# An antibody Fv against a TfoX/Sxy family protein

The starting design is an antibody Fv whose heavy and light variable domains sit across several strands and loops of a TfoX/Sxy family protein from Rhodobacterales. All structures and binding effects described here come from computation, and none has been measured in a laboratory.

Target sequence: MSLSDGDIAFAVDLFADLGALTTRKMFGGMCLYHDGTVFALQSSDGRLYLKTKDPIGLFDSQTDQFHNMPYYAVPEDLLDDPDAACAAARTALMALA

Starting design: VH: QVQLQQSRAELARPGASVKMSCKASGYTDTYYEMQWVKQRPGQALEWIGYIFPELDSTKNNQKFKDKATLTADKSSSTAYMQLSSLTSDDSAVYYCARLYDIRFYWGQGTTLTVSS VL: DIVLTQSPAILSVTPGDSVSLSCRASQSVEKMLHWYQQRSHESPRLLITYATKLQSGIPSRFSGNGSGTDFTLNINSVETEDFGMYFCQQLYDDPITFGGGTKLEIK

The predicted pose of the binder on its target:
């Protein structure tokens, strides 16, 4: 595992507008929580995934799955667009509620 | 949802080893950290460590690194903990727990009695 | 290691009383703190996650508050089935640690 401080800062900054963010190292990487609910995972190589059972509905594509877990890679075009990334995260959080 | 079934109570002599098991059933996703926790009578719970079978990774509390060995068999959804060089201090209830969504889902516990 | 100190160690009350149980962490655990009930010879029963979130199936007389280092479990109008051990757990940092517990007993 070699998740850097820069990788973590990127992930936190990307989702900052959600508010109430916390992190915890899990699954060999790091998980992000909004108000105690896990919604995202950053793998040890820095790649970001959102928790969803419906990646096609969330991202309009079947992105890479993190192993056999319900986490699917955030499309690259969202990684440069915090508003779109947060919108996707809010959608995922609503489905988890 | 997920049910955790731990192996039967064990009676052992000092110096022996025991291996106990924790089988997961129900929701069959393999993407969990299986945690192990010790509780001596009247004492606080102590975290032993975890195994994450999907990535074949483990982490032990430093207090237990020479005492407990954690393994798993993904095909049977079973985690194992081996305790070595037993002493009376190892007499306790041992729990497995699935860590998922920042919470523990506990097994029923396995009682180990080490008696001379 | 993050030490969780619970007080009081023993709390003797009459059914119907309302009580508060304290858990203090040696450093900030943010809201990564859970509360459990444990009856003799049983697995821990999860009551509260993330300092404040009541778990499904747990009576509404239980509530939690706090963040950082000071946390409280409240039981409004204790019922006879509430007597037993209560402890806190932090999941902020490894090693995961647990409080020493508060025994809630009938006066």
């Amino acid at each position: 595992m070699s998740l850097s401080d820069g990788d973590i800062a990127f992930a936190v900054d990307l989702f900052a507008d959600l508010g109430a963010l916390t992190t915890r190292k899990m699954f060999g990487g790091m998980c992000l929580y909004h108000d105690g609910t896990v919604f995202a995972l950053q793998s040890s190589d820095g790649r970001l995934y959102l928790k969803t059972k419906d990646p096609i509905g969330l991202f309009d594509s079947q992105t890479d799955q993190f192993h056999n877990m319900p986490y699917y890679a955030v499309p690259e075009d969202l990684l440069d667009d915090p508003d779109a990334a947060c919108a996707a995260a809010r959608t995922a959080l609503m489905a988890l509620a | 949802q997920v049910q955790l079934q731990q192996s039967r109570a064990e009676l052992a002599r000092p110096g022996a080893s025991v291996k106990m098991s924790c089988k997961a059933s129900g929701y069959t996703d393999t993407y969990y950290e299986m945690q192990w926790v010790k509780q001596r009578p009247g004492q606080a719970l102590e975290w032993i460590g975890y195994i994450f079978p999907e990535l074949d990774s483990t982490k032990n509390n430093q207090k237990f690194k020479d005492k407990a060995t954690l393994t798993a068999d993904k095909s049977s959804s079973t985690a194992y903990m081996q305790l070595s060089s037993l002493t009376s201090d190892d007499s306790a209830v041992y729990y497995c727990a699935r860590l998922y969504d920042i919470r523990f889902y506990w097994g029923q516990g396995t009682t180990l009695t080490v008696s001379s | 290691d993050i030490v969780l100190t619970q007080s009081p160690a023993i709390l003797s009350v009459t059914p119907g009383d309302s009580v508060s149980l304290s858990c203090r962490a040696s450093q900030s655990v943010e809201k990564m703190l859970h509360w459990y009930q444990q009856r003799s010879h049983e697995s821990p029963r999860l009551l509260i996650t993330y300092a404040t979130k009541l778990q499904s199936g747990i009576p509404s007389r239980f509530s939690g508050n706090g963040s950082g280092t000071d946390f409280t479990l409240n039981i409004n109008s204790v019922e006879t089935e509430d007597f037993g051990m209560y402890f806190c757990q932090q999941l902020y940092d490894d090693p995961i640690t647990f409080g020493g517990g508060t025994k809630l007993e009938i006066k």

Residues are numbered sequentially along each chain, without an antibody numbering scheme. In the heavy chain, Y31 lies against target M69 and P70, F52 against target F27, and L55 against target H67. From CDR-H3, heavy L99 meets target M26, while heavy I102 rests on target R24 and Y33.

The light chain makes more polar contacts. Light M32 covers target T22 and R24, and light Y50 covers target T22, D35 and G36. Light K53 touches target D35 and hydrogen-bonds to its backbone. Target R24 also forms a hydrogen bond with the backbone of light L91 and a salt bridge with light D94.

Each mutant is made from, and compared with, the working design, meaning the best design so far.

## Around target F27, T22 and R24

Heavy F52->Q replaces the CDR-H2 ring that lies against target F27. Its predicted effect is to weaken binding greatly, and it is discarded. The mutant cannot be placed on the target with confidence. A flexible, polar amide is probably a poor substitute for a ring facing another aromatic ring.

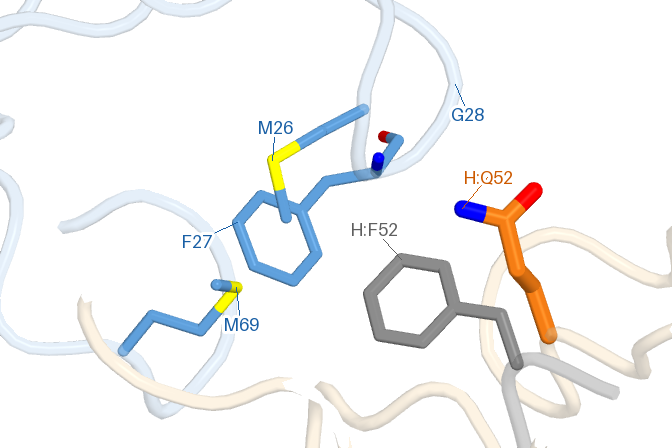
Heavy F52->Q, overlaid on the earlier design's pose, with the old side chain in gray, the new one in orange, and target M26, F27, G28 and M69 in blue. Throughout, dashed lines are the polar contacts of just the one model drawn; the text counts only contacts that most of the models share.

Light E30->L changes a CDR-L1 glutamate that only grazes target T22. Adding it to the working design loosens the modelled grip, so glutamate stays. No reliable pose emerges, and so faint an original contact does little to explain the loss. This position may simply prefer a polar group.

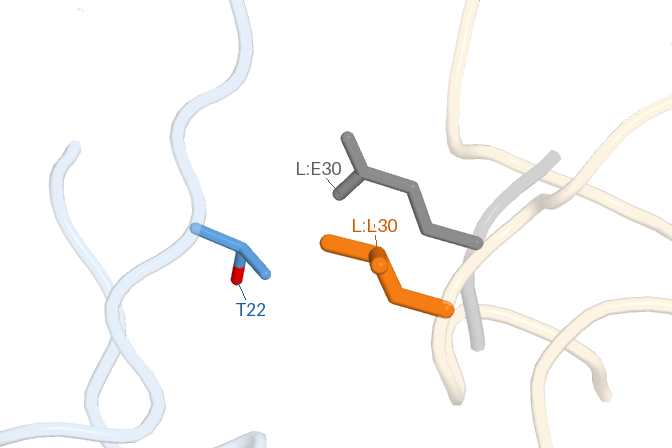
Light E30->L beside target T22.

Light D93->E lengthens a CDR-L3 side chain that has no lasting contact with the target. At a glance, the prediction looks neutral for binding, and the mutation is not kept. Glutamate also stays out of contact, and it preserves the charge, so the target probably sees little difference.

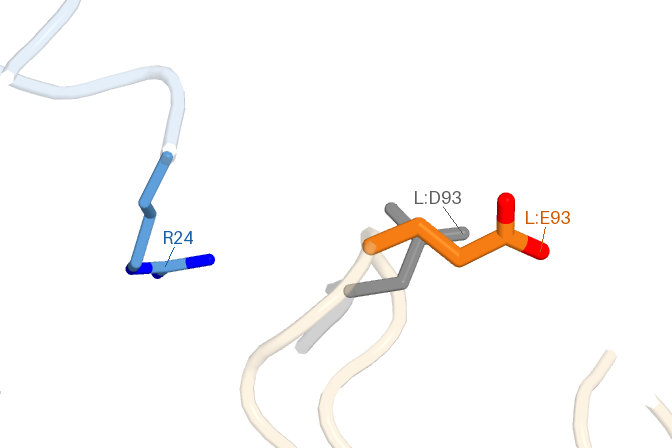
Light D93->E with target R24.

Heavy I102->R puts a positive charge where isoleucine rests on target R24 and Y33. What this does to predicted binding is weaken it sharply, and isoleucine is retained. The mutant has no well-defined pose. It likely trades useful nonpolar packing for repulsion from target R24.

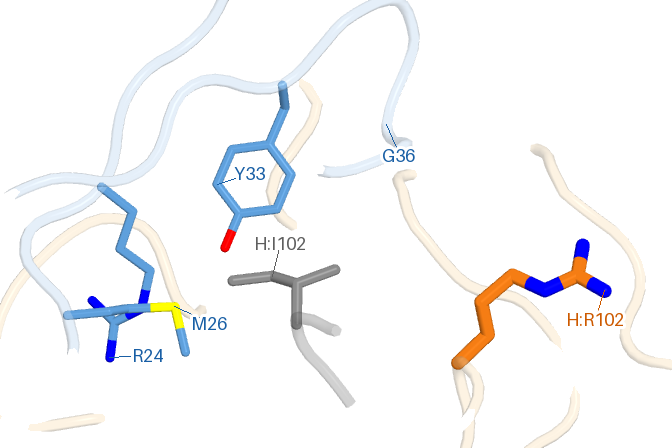
Heavy I102->R, overlaid on the earlier design's pose, with target R24, M26, Y33 and G36.

Heavy Y32->D removes a CDR-H1 ring that brushes target F27. Grafted onto the working design, it leaves the computed grip about the same and is not adopted. Aspartate makes no persistent contact, which suggests that the tyrosine's glancing touch contributes little.

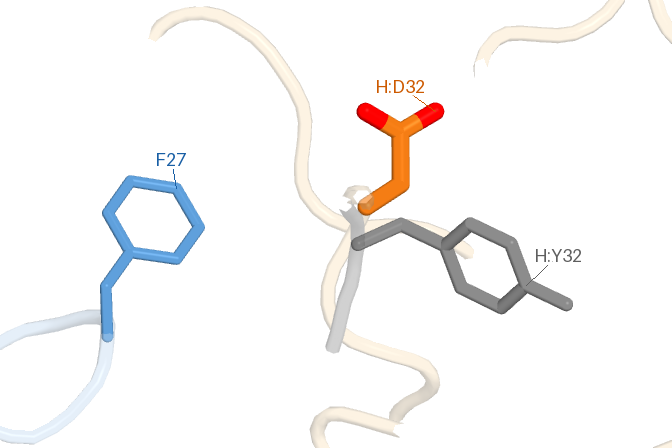
Heavy Y32->D with target F27.

Heavy F52->W and heavy I102->E come together, enlarging the ring against target F27 and placing an acid at the contact with target R24 and Y33. In the prediction, the pair appears to hurt binding badly, and both are dropped. The pose is uncertain, and the two effects cannot be separated. Tryptophan may be too bulky, or glutamate too costly to strip of water in a site that suits hydrocarbon.

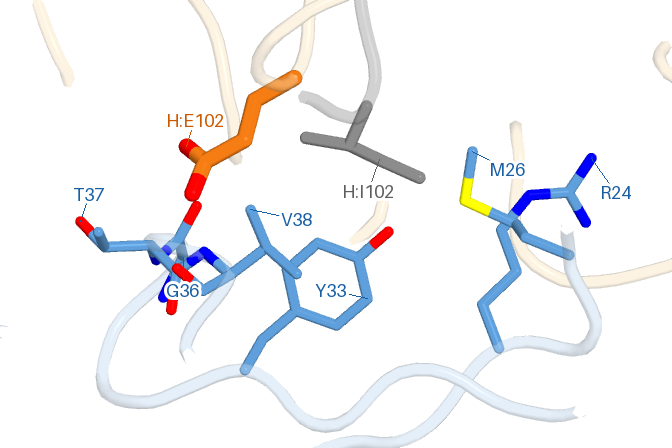
Heavy I102->E, overlaid on the earlier design's pose, with target R24, M26, Y33, G36, T37 and V38.

## Along the target segment from R24 to G28

Heavy S57->I replaces a CDR-H2 serine that has no regular contact with the target. Its effect is to strengthen predicted binding, and the mutant becomes the working design. Isoleucine just reaches target G28. Glycine leaves its backbone accessible, so a larger nonpolar group may cover a little more surface there, though such a light touch may not be the whole explanation.

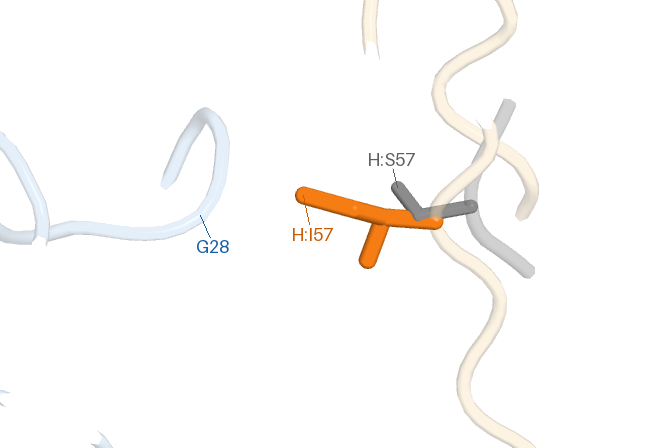
Heavy S57->I beside target G28.

Light L91->A trims the CDR-L3 residue whose backbone hydrogen-bonds to target R24. Bringing it into the working design greatly loosens the expected grip, and leucine stays. No dependable pose is found. Alanine has the same backbone groups, so the leucine side chain probably matters by holding the loop in position for that bond.

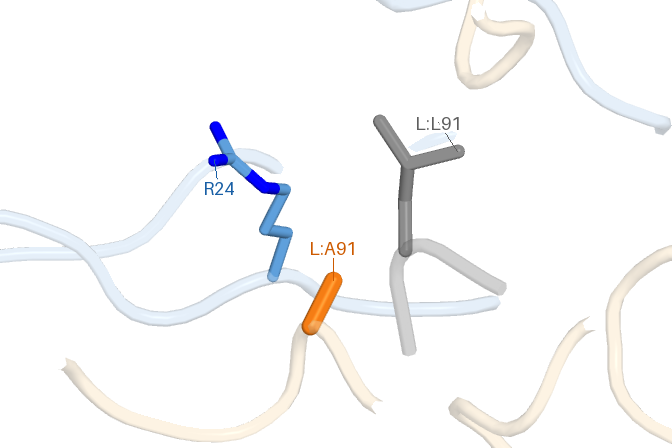
Light L91->A with target R24.

Heavy E54->A and heavy L99->V shorten two side chains, which in the working design lie against target H67 and M26, respectively. The computed reading is that binding suffers severely, and neither is kept. Alanine loses steady contact, valine scarcely reaches target M26, and heavy D101 loses a hydrogen bond to the backbone of target V38. Both positions may need their reach, but this mutant cannot apportion the loss.

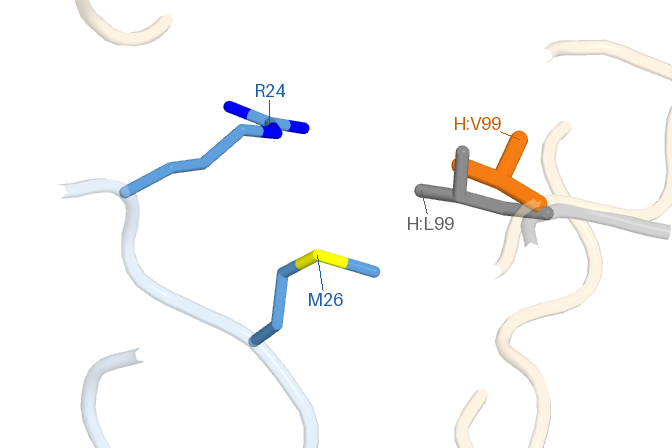
Heavy L99->V with target R24 and M26.

Heavy M34->I and light P95->E alter residues in CDR-H1 and CDR-L3, neither in sustained contact with the target. What the pair does to modelled binding is strengthen it, and both join the working design. The new side chains also stay off the target, but the contacts of CDR-L3 change. The backbone of light D93 gains a hydrogen bond to target R24, while light D94 gives up its salt bridge with that arginine and settles against target K25. Removing proline may let the loop adjust, although neither mutation can be credited alone.

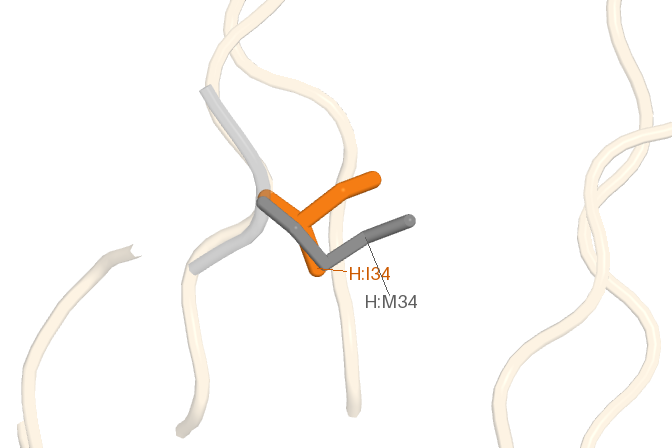
Heavy M34->I, with no target residue near enough to be drawn.

## CDR-H3 and the target strands

Heavy D101->Q changes an aspartate that touches target V38 and hydrogen-bonds to its backbone. Introducing it loosens the working design's predicted grip drastically, so aspartate remains. The mutant adopts no trustworthy pose. A short carboxylate is well suited to accepting a backbone hydrogen bond, and the longer, neutral glutamine probably cannot reproduce that fit.

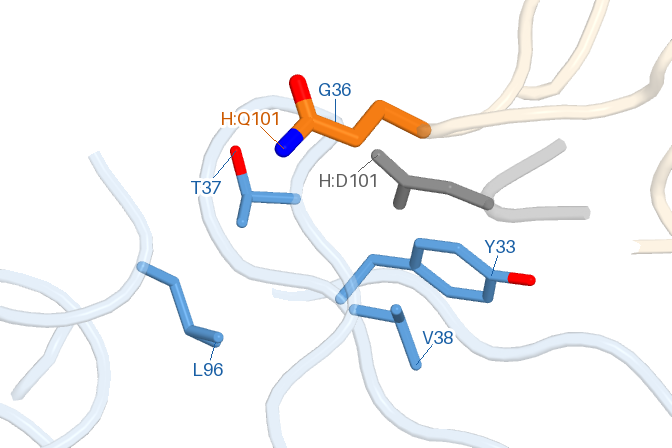
Heavy D101->Q with target Y33, G36, T37, V38 and L96.

Heavy Y100->D replaces the adjacent tyrosine, which hydrogen-bonds to target K51. By prediction it seems to help binding, and it is carried forward. Aspartate has no stable target contact of its own. Elsewhere, light E30 gains a hydrogen bond to target T22, and light M32 leaves target R24. Longer-range attraction to target K51 or a small resettling of the interface could be responsible, but the contacts do not decide the matter.

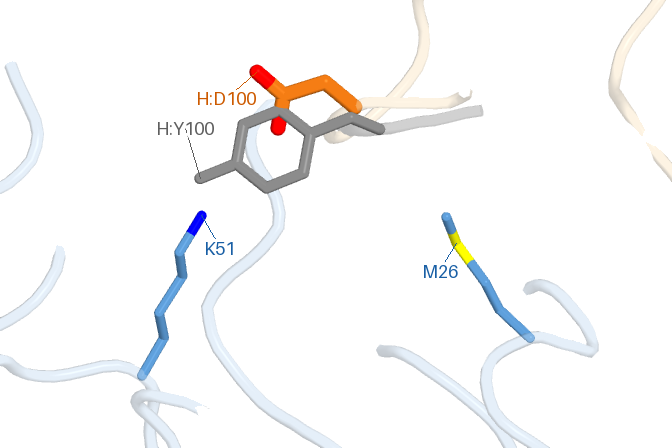
Heavy Y100->D with target M26 and K51.

Heavy L99->Y puts an aromatic ring where leucine meets target M26. The computed effect is weaker binding, and leucine is kept. Tyrosine still contacts target M26 and adds a hydrogen bond to target Y33. Heavy D101 gains a salt bridge with target K51, and light M32 gains contact with target R24 and Y33. However, heavy D101 loses its bond to the target V38 backbone, and heavy E54 loses its hydrogen bonds to target N68. The larger ring may displace interactions worth more than those it creates.

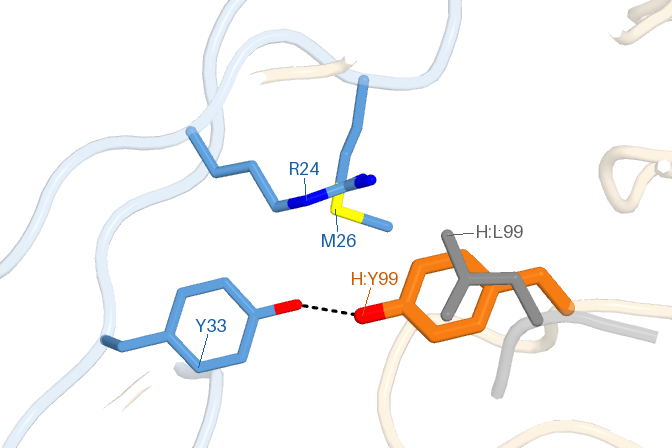
Heavy L99->Y with target R24, M26 and Y33.

## CDR-L3 beside target R24 and K25

Light D94->E extends the acid now lying against target K25. Placing it in the working design leaves the predicted grip essentially unchanged, and it is not taken up. Glutamate keeps the same contact. Light M32 gains contact with target Y33, and heavy K59 no longer sits near the like charge of target K25, but light D93 loses its backbone bond to target R24. These changes may roughly cancel.

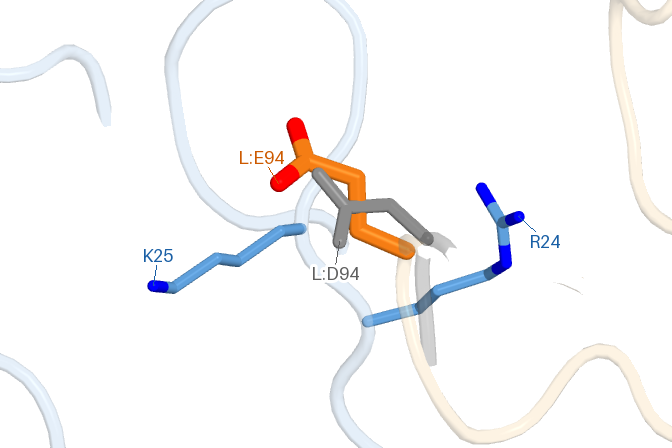
Light D94->E with target R24 and K25.

Light D93->E returns in a new setting, since the backbone here now hydrogen-bonds to target R24. The prediction looks neutral for binding, so aspartate stays. The bond survives, and light M32 picks up contact with target Y33. An interaction made through the backbone is plausibly indifferent to one extra methylene in the side chain.

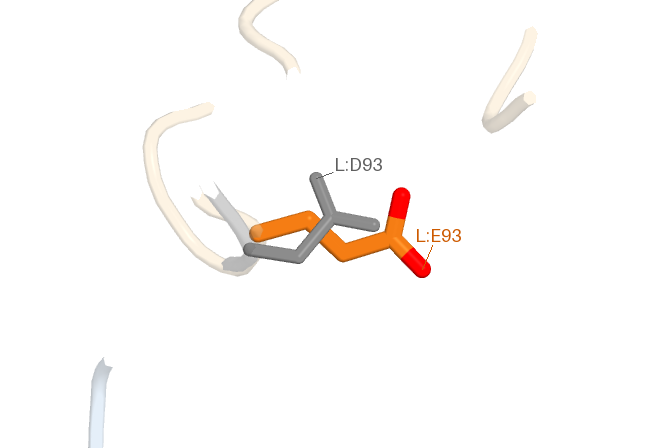
Light D93->E, with no target residue within drawing range.

## CDR-H1, CDR-H2 and the target loops

Heavy E33->T and heavy F52->L change two partners of target F27. The glutamate touches that residue and hydrogen-bonds to its backbone, while the phenylalanine now lies against both target F27 and M69. Their joint effect is to weaken predicted binding greatly, and both are rejected. Threonine only skims target F27, and leucine keeps that contact but loses target M69. The pose shifts, taking heavy E54 away from target H67 and the N68 backbone, and heavy K59 away from target K25. The shorter side chains probably fail to hold the target loops in register, though their separate shares are unknown.

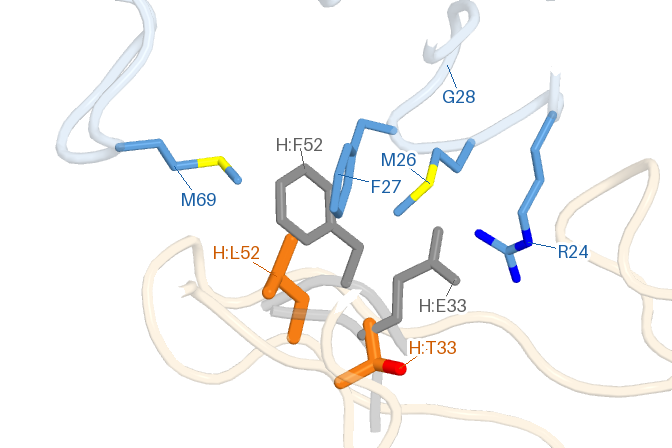
Heavy F52->L and heavy E33->T with target R24, M26, F27, G28 and M69.

Heavy E54->N changes a glutamate that rests on target H67 and hydrogen-bonds to both the backbone and side chain of target N68. Grafting it onto the working design loosens the modelled grip severely, and glutamate is retained. Asparagine hardly reaches target N68, and heavy E33 loses its hold on target F27. Light E30 gains a bond to the target T23 backbone, light M32 meets target R24 and Y33, and heavy K59 parts from target K25, evidently without making up the loss. As with the earlier alanine here, a shorter, neutral side chain seems unable to engage this loop.

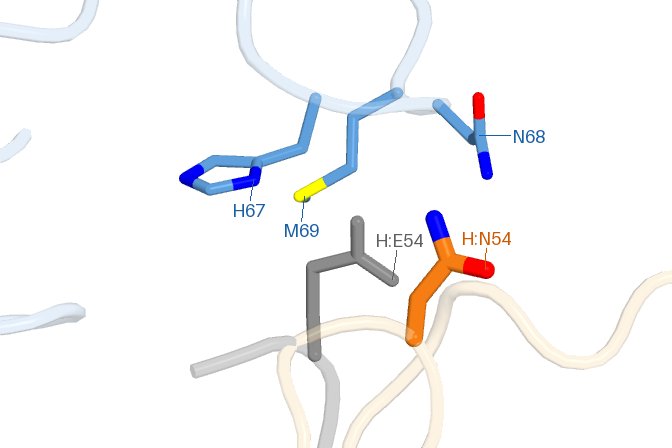
Heavy E54->N with target H67, N68 and M69.

Heavy Y31->W enlarges the ring lying on target M69. In the computed comparison it seems to hurt binding, so tyrosine stays. Tryptophan finds no steady contact, heavy E33 stops packing against target F27, and heavy D101 loses its bond to the target V38 backbone. In exchange, heavy D101 forms a salt bridge with target K51, light E30 and M32 pack against target T22 and R24, respectively, and heavy K59 leaves target K25. The larger ring probably does not fit where tyrosine sits.

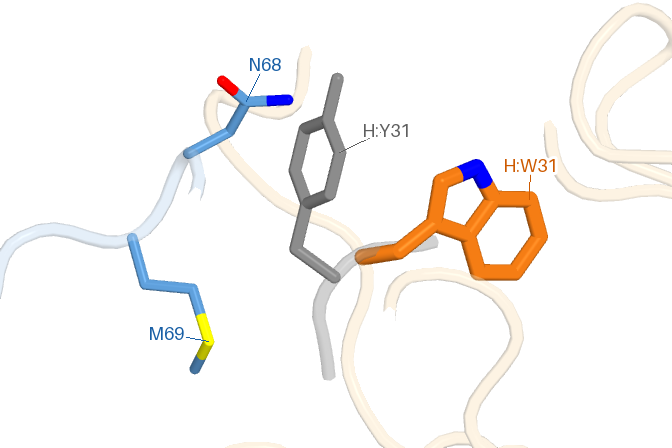
Heavy Y31->W with target N68 and M69.

## The whole interface

The best design overall carries heavy M34->I, S57->I and Y100->D, together with light P95->E. It is predicted to bind far better than the starting design, and its interface is modelled with confidence.

Final design: VH: QVQLQQSRAELARPGASVKMSCKASGYTDTYYEIQWVKQRPGQALEWIGYIFPELDITKNNQKFKDKATLTADKSSSTAYMQLSSLTSDDSAVYYCARLDDIRFYWGQGTTLTVSS VL: DIVLTQSPAILSVTPGDSVSLSCRASQSVEKMLHWYQQRSHESPRLLITYATKLQSGIPSRFSGNGSGTDFTLNINSVETEDFGMYFCQQLYDDEITFGGGTKLEIK

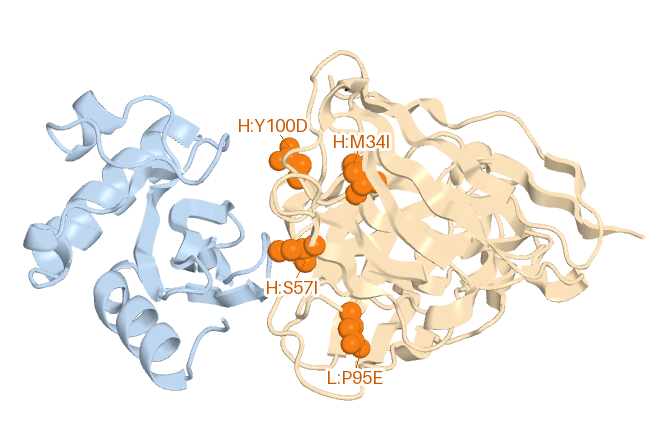
The whole final complex, with the target in pale blue, the binder in pale orange, and side chains that differ from the start as orange spheres.

The predictions favor a binder that meets this target's nonpolar groups with closely sized side chains: heavy Y31 on target M69, heavy F52 on target F27 and M69, heavy L99 on target M26, and heavy I102 on target Y33 and G36. They also favor acids that reach the target backbone, especially heavy E54 at target N68 and heavy D101 at target V38. Heavy E33 does likewise at target F27, though it is only tested in a pair. In the light chain, they favor keeping E30 near target T22 and L91 at target R24, while either acid serves at positions 93 and 94.

The predictions argue against glutamine at heavy 52, arginine at heavy 102, neutral replacements for heavy E54 and D101, and added bulk at heavy 31 or 99, even when new contacts appear. The computed gains come from side chains that end up touching the target lightly or not at all, which favors preserving the central contacts and varying the residues around them.